A binder to this ASCH domain-containing protein from Cladocopium goreaui faces a mixed surface. It must cover nonpolar and aromatic side chains while accommodating the charges and backbone groups among them, which give up water when the surfaces meet. All structures here are computed, and every verdict on binding comes from a predicted interface score rather than a measurement.

Target: MSEEPQHYSLLTKRCYAEAILRGDKVIEARRASQIKSLKVGMTLAMHWCTSTRIYCEVVSLTQYDNAKIMVDDVGHAALGFANLTDCCDVYHKFYGDNQKMIAIGVSNPRRVEDVQPHTRKSVPSGKRKRSVTK

Starting binder: MSDAEAAELLRSMSDREFERGIRRLSEITGLSKSVARDIVRERRRGDAGDRRFRRRVARLIKAQNPDVSIDEADAFFLEIIEEAAQ

Co-folded model of the target and the binder:
């Protein structure tokens, strides 16, 4: 019961998730210290809002001593970037020079949406999401 | 959601609702259990609803998820608590 479900969840930006869906981005990169229990064969859930996510399958996990070595090895295109300079600048900005990185190879991406995004409006419809027809 | 609406939601949520939201937030964003407990405790001290409290939570999320902006982290936090409040 307390065991992690099959899904390993991460927060991401919509644009990166959409790049994975298109097949343009095939490597998701994270700080190695964040990715302790992820294993090849697990399903990765990547979220950018509460109602929508993508699922993909983890097909490889490769550790690198820093982001620069990672980008040089996997290639900026695999990370979803159009050019090397922008990719290096982004990952250097996010992770610096001295953080170990995990490159997560992903496949079989698919979009999943909740049955219905709820009307959790801030209007004072605390007017009882319950049926209160009296 | 406006700052006033967020403040009211954070102030009026039950402790149970908020804790449920923070558990879901931590599962998705990778916040540690100790950080999650600190967020719950800070809300109980009456700092909830303050833009400073929200910005602190957003910074914690961004520290774990550097590709997400502070504003995106804040928006995701508010979605989580709004969902948890139902």

In the starting model of this 86-residue helical minibinder, I28, T29, N65, V68 and F76 gather around L11 on a target strand. The binder loop after helix 4 reaches target Y16, F94 and Y95, while helix 5 lies along the target loop from W48 to T50. Each variant is made from, and compared with, the best design so far, called the current lead.

E79Q changes a helix 5 glutamate that touches target C49 and hydrogen bonds to the side chain and backbone of target T50. The variant scores above the start and becomes the current lead. Glutamine keeps the C49 contact and the backbone bond, suggesting that a neutral amide is cheaper to bury against this uncharged loop.

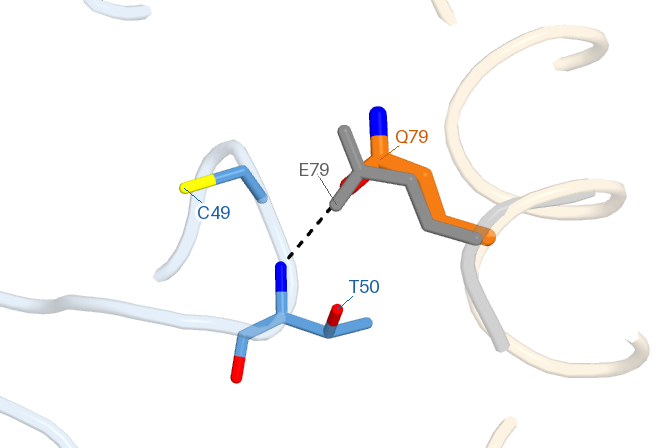
E79Q beside target C49 and T50, with the old side chain gray, the new one orange and target residues blue. Only one of the repeated predictions is pictured each time, with dashes for its possible hydrogen bonds; a bond that most other predictions lack is treated as absent in the text.

In R24K/E27Y/D67N/Q86L, the original R24 lies near target R53, E27 grazes target S9, D67 rests on target Y16 and F94, and Q86 has no stable partner. The result is a large predicted loss. The binder cannot be placed reliably, so contacts offer no explanation.

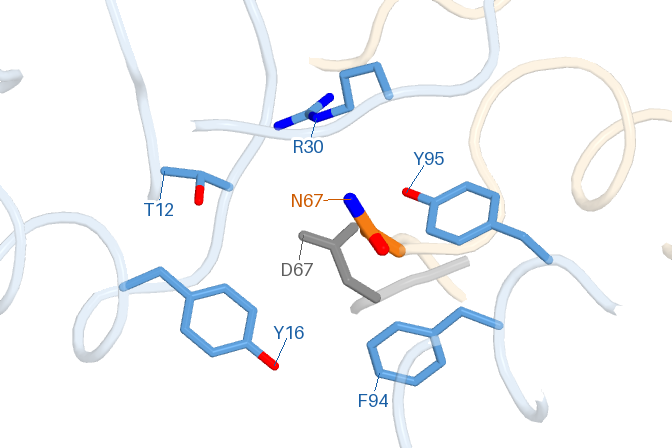
D67N overlaid on the earlier pose, with target T12, Y16, R30, F94 and Y95.

Q64N/F76L replaces a helix 4 glutamine whose backbone bonds to target R31 and a helix 5 ring covering target L11, W48, C49 and T50. It scores far below the current lead. N64 bonds to target R31 and Q34, but L76 misses W48, and binder Q79 releases C49 and T50. Leucine may be too small here, though the swaps are not separated.

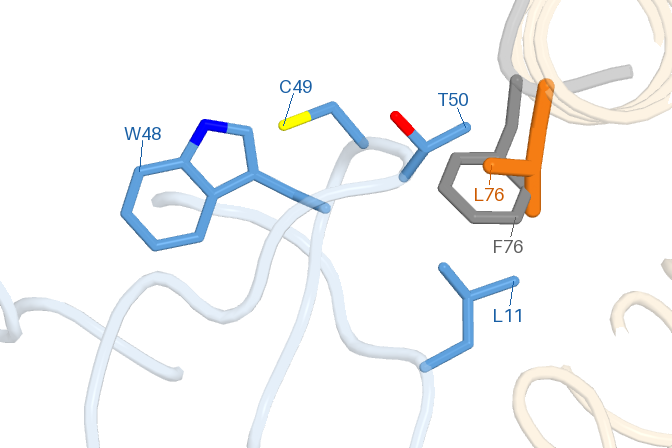
F76L with target L11, W48, C49 and T50.

R24T/E27D/I28L/N65Y alters the neighbors of target R53 and S9 along with two residues on target L11. One of those, I28, also touches target H47 and shares a backbone hydrogen bond with L11. The calculation strongly disfavors the variant. No dependable pose emerges, leaving disturbed packing around L11 only a possibility.

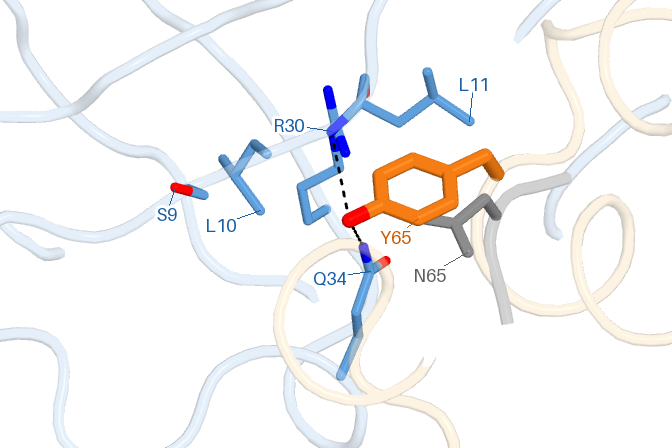
N65Y with target S9, L10, L11, R30 and Q34.

D67M/E83R replaces two acids: D67 sits on target Y16 and F94 near target E28, and E83 bonds to target T50 near target D114. The pair outperforms the current lead in silico and is carried forward. In a shifted pose, M67 contacts target Y16, V90, Y91, F94 and Y95, and R83 forms a salt bridge with D114. Nonpolar packing and relief of charge repulsion could both contribute.

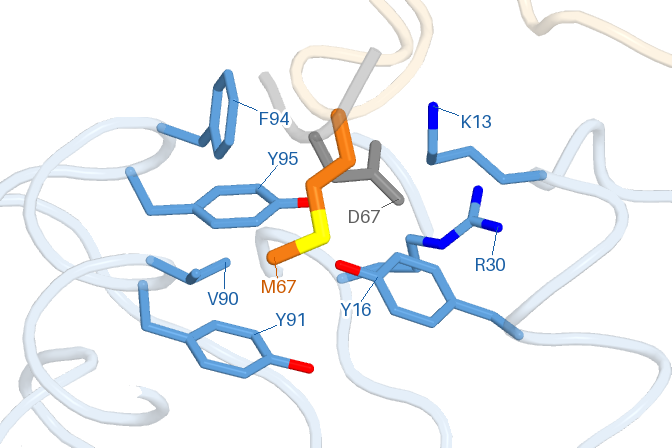
D67M with target K13, Y16, R30, V90, Y91, F94 and Y95.

S12Y/I28K exchanges a helix 1 serine that brushes target R128 and the helix 2 isoleucine, now seated on target S9, L11 and H47. It is far inferior by the score. The binder moves, Y12 finds no partner, and K28 only skims H47, without the backbone bond to L11. A charged side chain probably suits this sheltered position poorly.

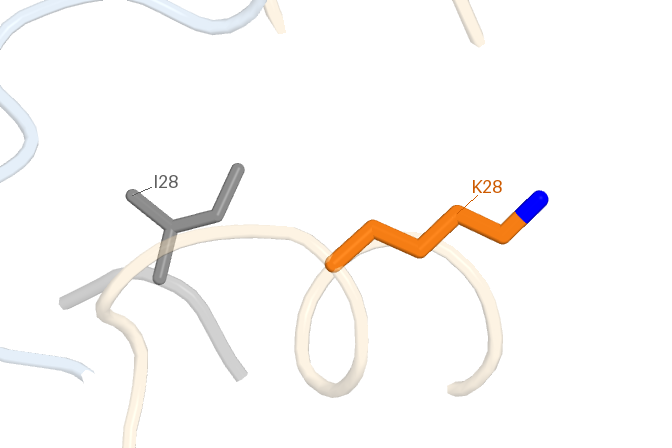
I28K, with the old binder overlaid on the new pose.

In E17Q/I61V/K62R/I80N, the original I80 lies against target T50, I61 and K62 graze target L11 and F94 respectively, and E17 has no lasting contact. A large predicted loss follows. N80 still meets T50, but the pose shifts, separating binder I28 from target S9 and binder T29 from L11. Replacing two isoleucines may alter how the binder's helices pack together.

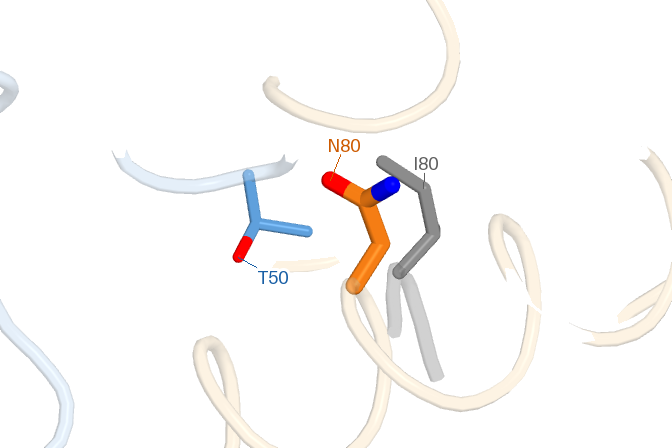
I80N beside target T50.

F76Y/Q79M adds a hydroxyl to the ring on target L11, H47, W48 and C49, and removes the amide bonded to the backbone of target T50. It underperforms by a wide margin in silico. Both positions keep their packing partners, but the pose moves and the bond disappears. The cost could come from that missing bond or from burying the hydroxyl.

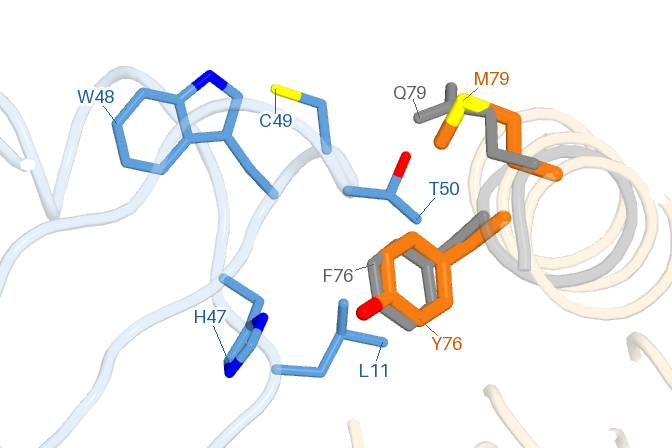
F76Y/Q79M with target L11, H47, W48, C49 and T50.

F76M alone puts a flexible chain in place of that same ring. It scores far below the current lead. M76 reaches the same residues, yet the binder shifts and its M67 leaves target V90, Y91 and Y95. Phenylalanine's flat, rigid shape seems to matter beyond simply being nonpolar.

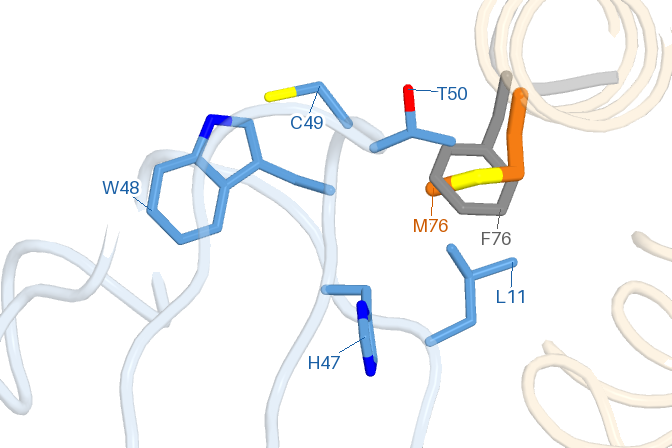
F76M with target L11, H47, W48, C49 and T50.

L9I/N65Q/E72D/Q79M changes L9, outside the interface, together with N65 on target L11, E72 in a salt bridge with target K13, and Q79 on target C49 and T50. It is strongly disfavored by the calculation. The placement is too uncertain to interpret, although even conservative changes in length can misalign polar groups.

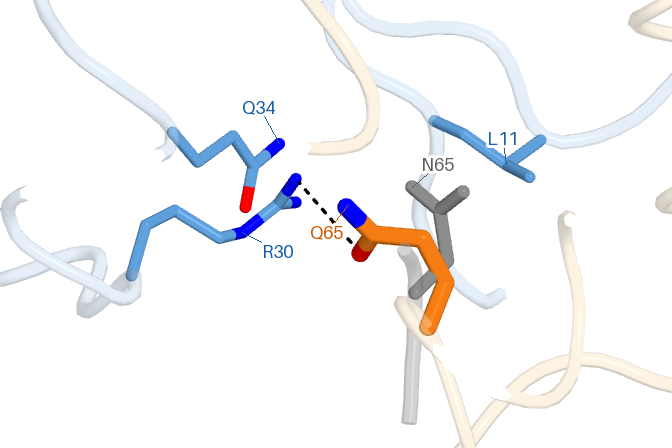
N65Q with target L11, R30 and Q34.

L9F/A85L enlarges residues in helices 1 and 5, neither in steady contact with the target. The variant is inferior by the score. The new side chains also lack partners, while the pose shifts and binder P66 meets target R31. These contacts do not explain the loss.

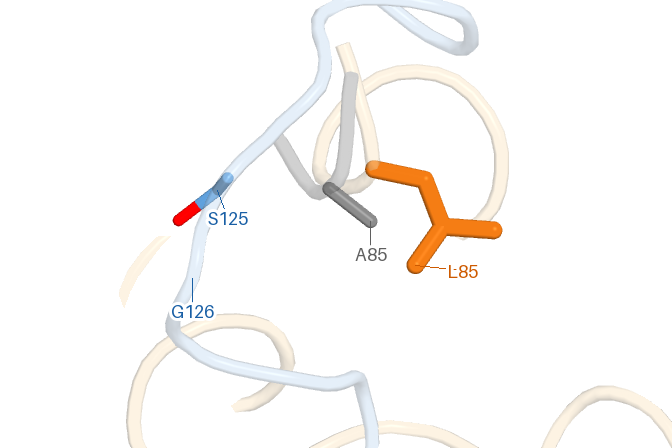
A85L with target S125 and G126.

I28G/Q79E removes the side chain on target S9, L11 and H47 and restores the acid beside target C49 and T50. The predicted loss is large. In the shifted pose, G28 retains only its backbone bond to L11, and E79 hardly reaches T50. Lost packing probably adds to the cost of undoing E79Q.

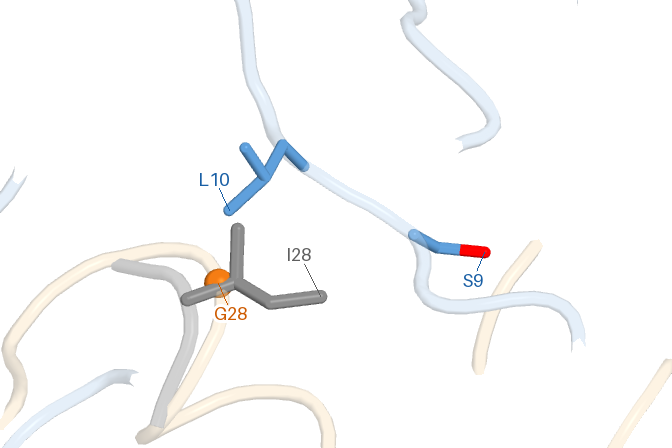
I28G near target S9 and L10, with the old binder overlaid on the new pose.

R11H/E17N/I28V/Q79M changes the same two interface residues, plus R11 and E17, which lack stable target contacts. It scores below the current lead. V28 holds target L11 and H47 but misses S9, and M79 cannot bond to the backbone of target T50. Valine appears to be a partial substitute for isoleucine, though its effect is not isolated.

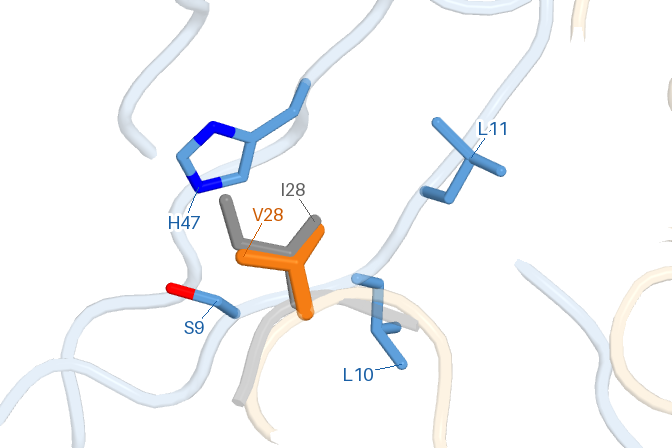
I28V with target S9, L10, L11 and H47.

D47N/Q64R swaps a loop aspartate outside the interface and the glutamine bonded to target R31. The score is essentially unchanged. R64 bonds to R31 through its backbone, which may explain why the position tolerates a new side chain despite the like charges.

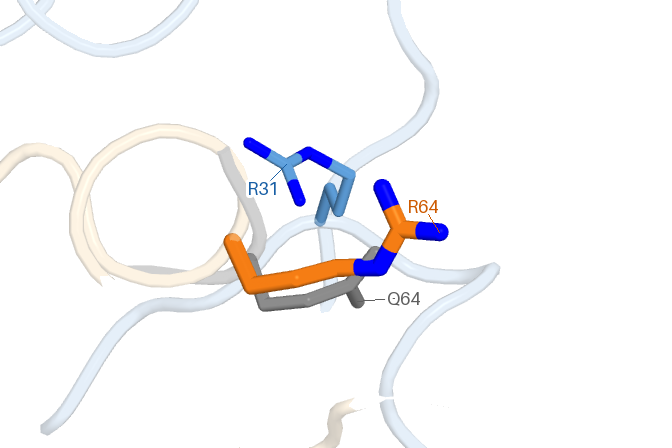
Q64R beside target R31.

S14A/E72P replaces a loop serine that skims target K129 and the helix 5 glutamate paired with target K13. It underperforms heavily in silico. The binder adopts a different pose in which neither new residue holds the target. Proline removes the salt bridge and may also distort the helix.

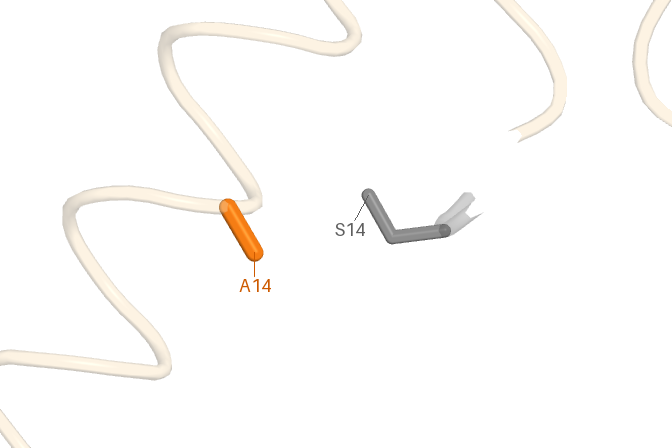
S14A, with the old binder overlaid on the new pose.

In R24Y/G30K/S34R/Q64K, the original R24 faces the like charge of target R53, Q64 bonds to target R31, and G30 and S34 have no steady partners. The calculation favors this variant, which becomes the current lead. K30, in the loop after helix 2, lies on target Y8 and L10 and bonds to the backbone of target S9. The K64 backbone bonds to target R31 and Q34, Y24 grazes target H47 and R53, and R34 stays free. As the pose shifts, binder M67 trades target V90, Y91 and Y95 for T12 and R30. Wider strand coverage and reduced repulsion are plausible reasons, but no single swap can take the credit.

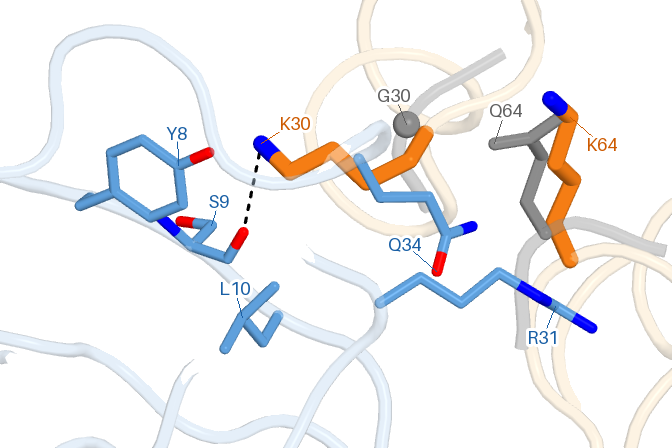
G30K/Q64K with target Y8, S9, L10, R31 and Q34.

E8Q neutralizes a helix 1 glutamate with no lasting target contact. It scores about level with the current lead and is not retained. Q8 is equally unengaged, so this charge seems to matter little.

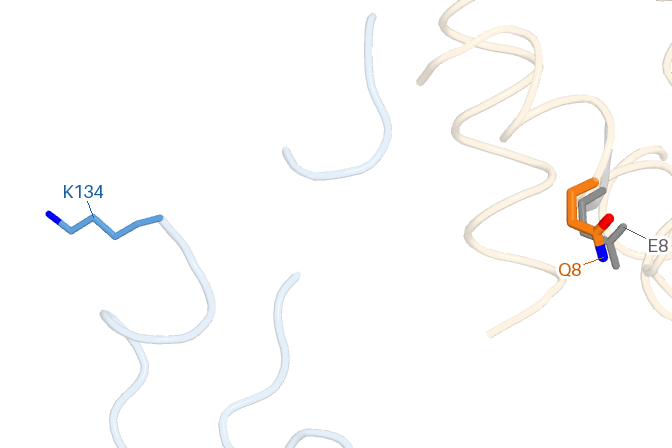
E8Q with target K134.

I28Q/I80R replaces the isoleucine on target S9, L11 and H47 and the one on target T50. It is far inferior by the score. Q28 keeps its backbone bond to L11 but no longer packs against it, and R80 only brushes H47 and T50. One or both sites probably prefer a compact nonpolar group.

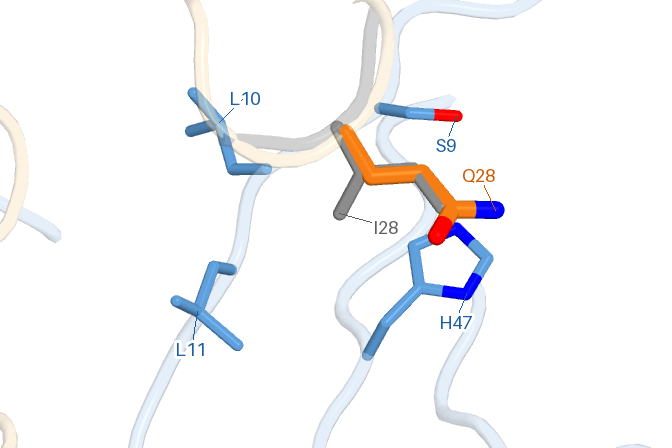
I28Q with target S9, L10, L11 and H47.

E27D/M67L shortens the acid grazing target S9 and exchanges the methionine on target T12, Y16, R30 and F94. The calculation finds little difference, and the current lead stands. L67 keeps the same partners, suggesting that this patch accepts more than one nonpolar shape.

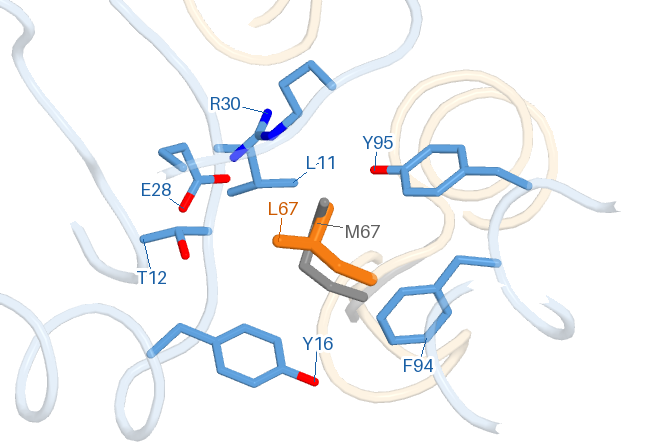
M67L with target L11, T12, Y16, E28, R30, F94 and Y95.

The best design overall carries R24Y/G30K/S34R/Q64K/D67M/E79Q/E83R. It scores far above the start, and its interface is predicted with confidence.

Final binder: MSDAEAAELLRSMSDREFERGIRYLSEITKLSKRVARDIVRERRRGDAGDRRFRRRVARLIKAKNPMVSIDEADAFFLQIIERAAQ

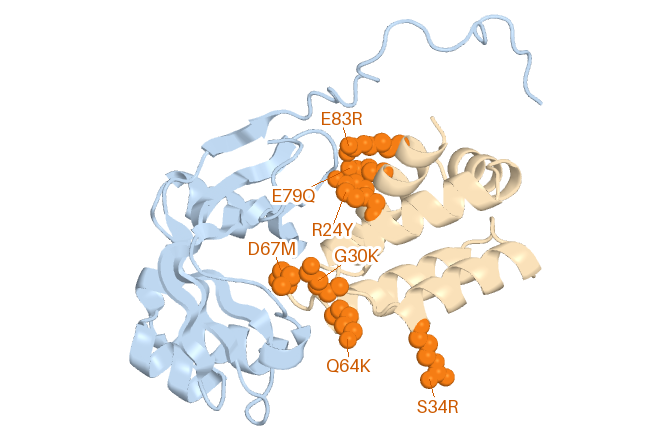
The final complex, with the target pale blue, the binder pale orange and side chains that differ from the start as orange spheres.

The predictions favor a binder that surrounds target L11 with I28, T29, N65, V68 and F76. Position 28 does best with isoleucine, combining nonpolar packing with a backbone hydrogen bond, although its replacements all come with other swaps. Position 76 does best with phenylalanine. Along the rest of helix 5, the favored pattern is E72 opposite target K13, a neutral amide at 79 for the backbone of target T50, and nonpolar I80 alongside.

Around this core, the evidence from combined swaps favors methionine or leucine at 67 against target Y16 and F94, lysine at 30 along target Y8 to L10, and arginine at 83 near target D114. Position 64, which bonds through its backbone, appears more permissive. The changes to avoid, by these predictions, are polar or tiny residues at 28, polar ones at 80, substitutes for the ring at 76, proline at 72, and acids facing the target's own acids.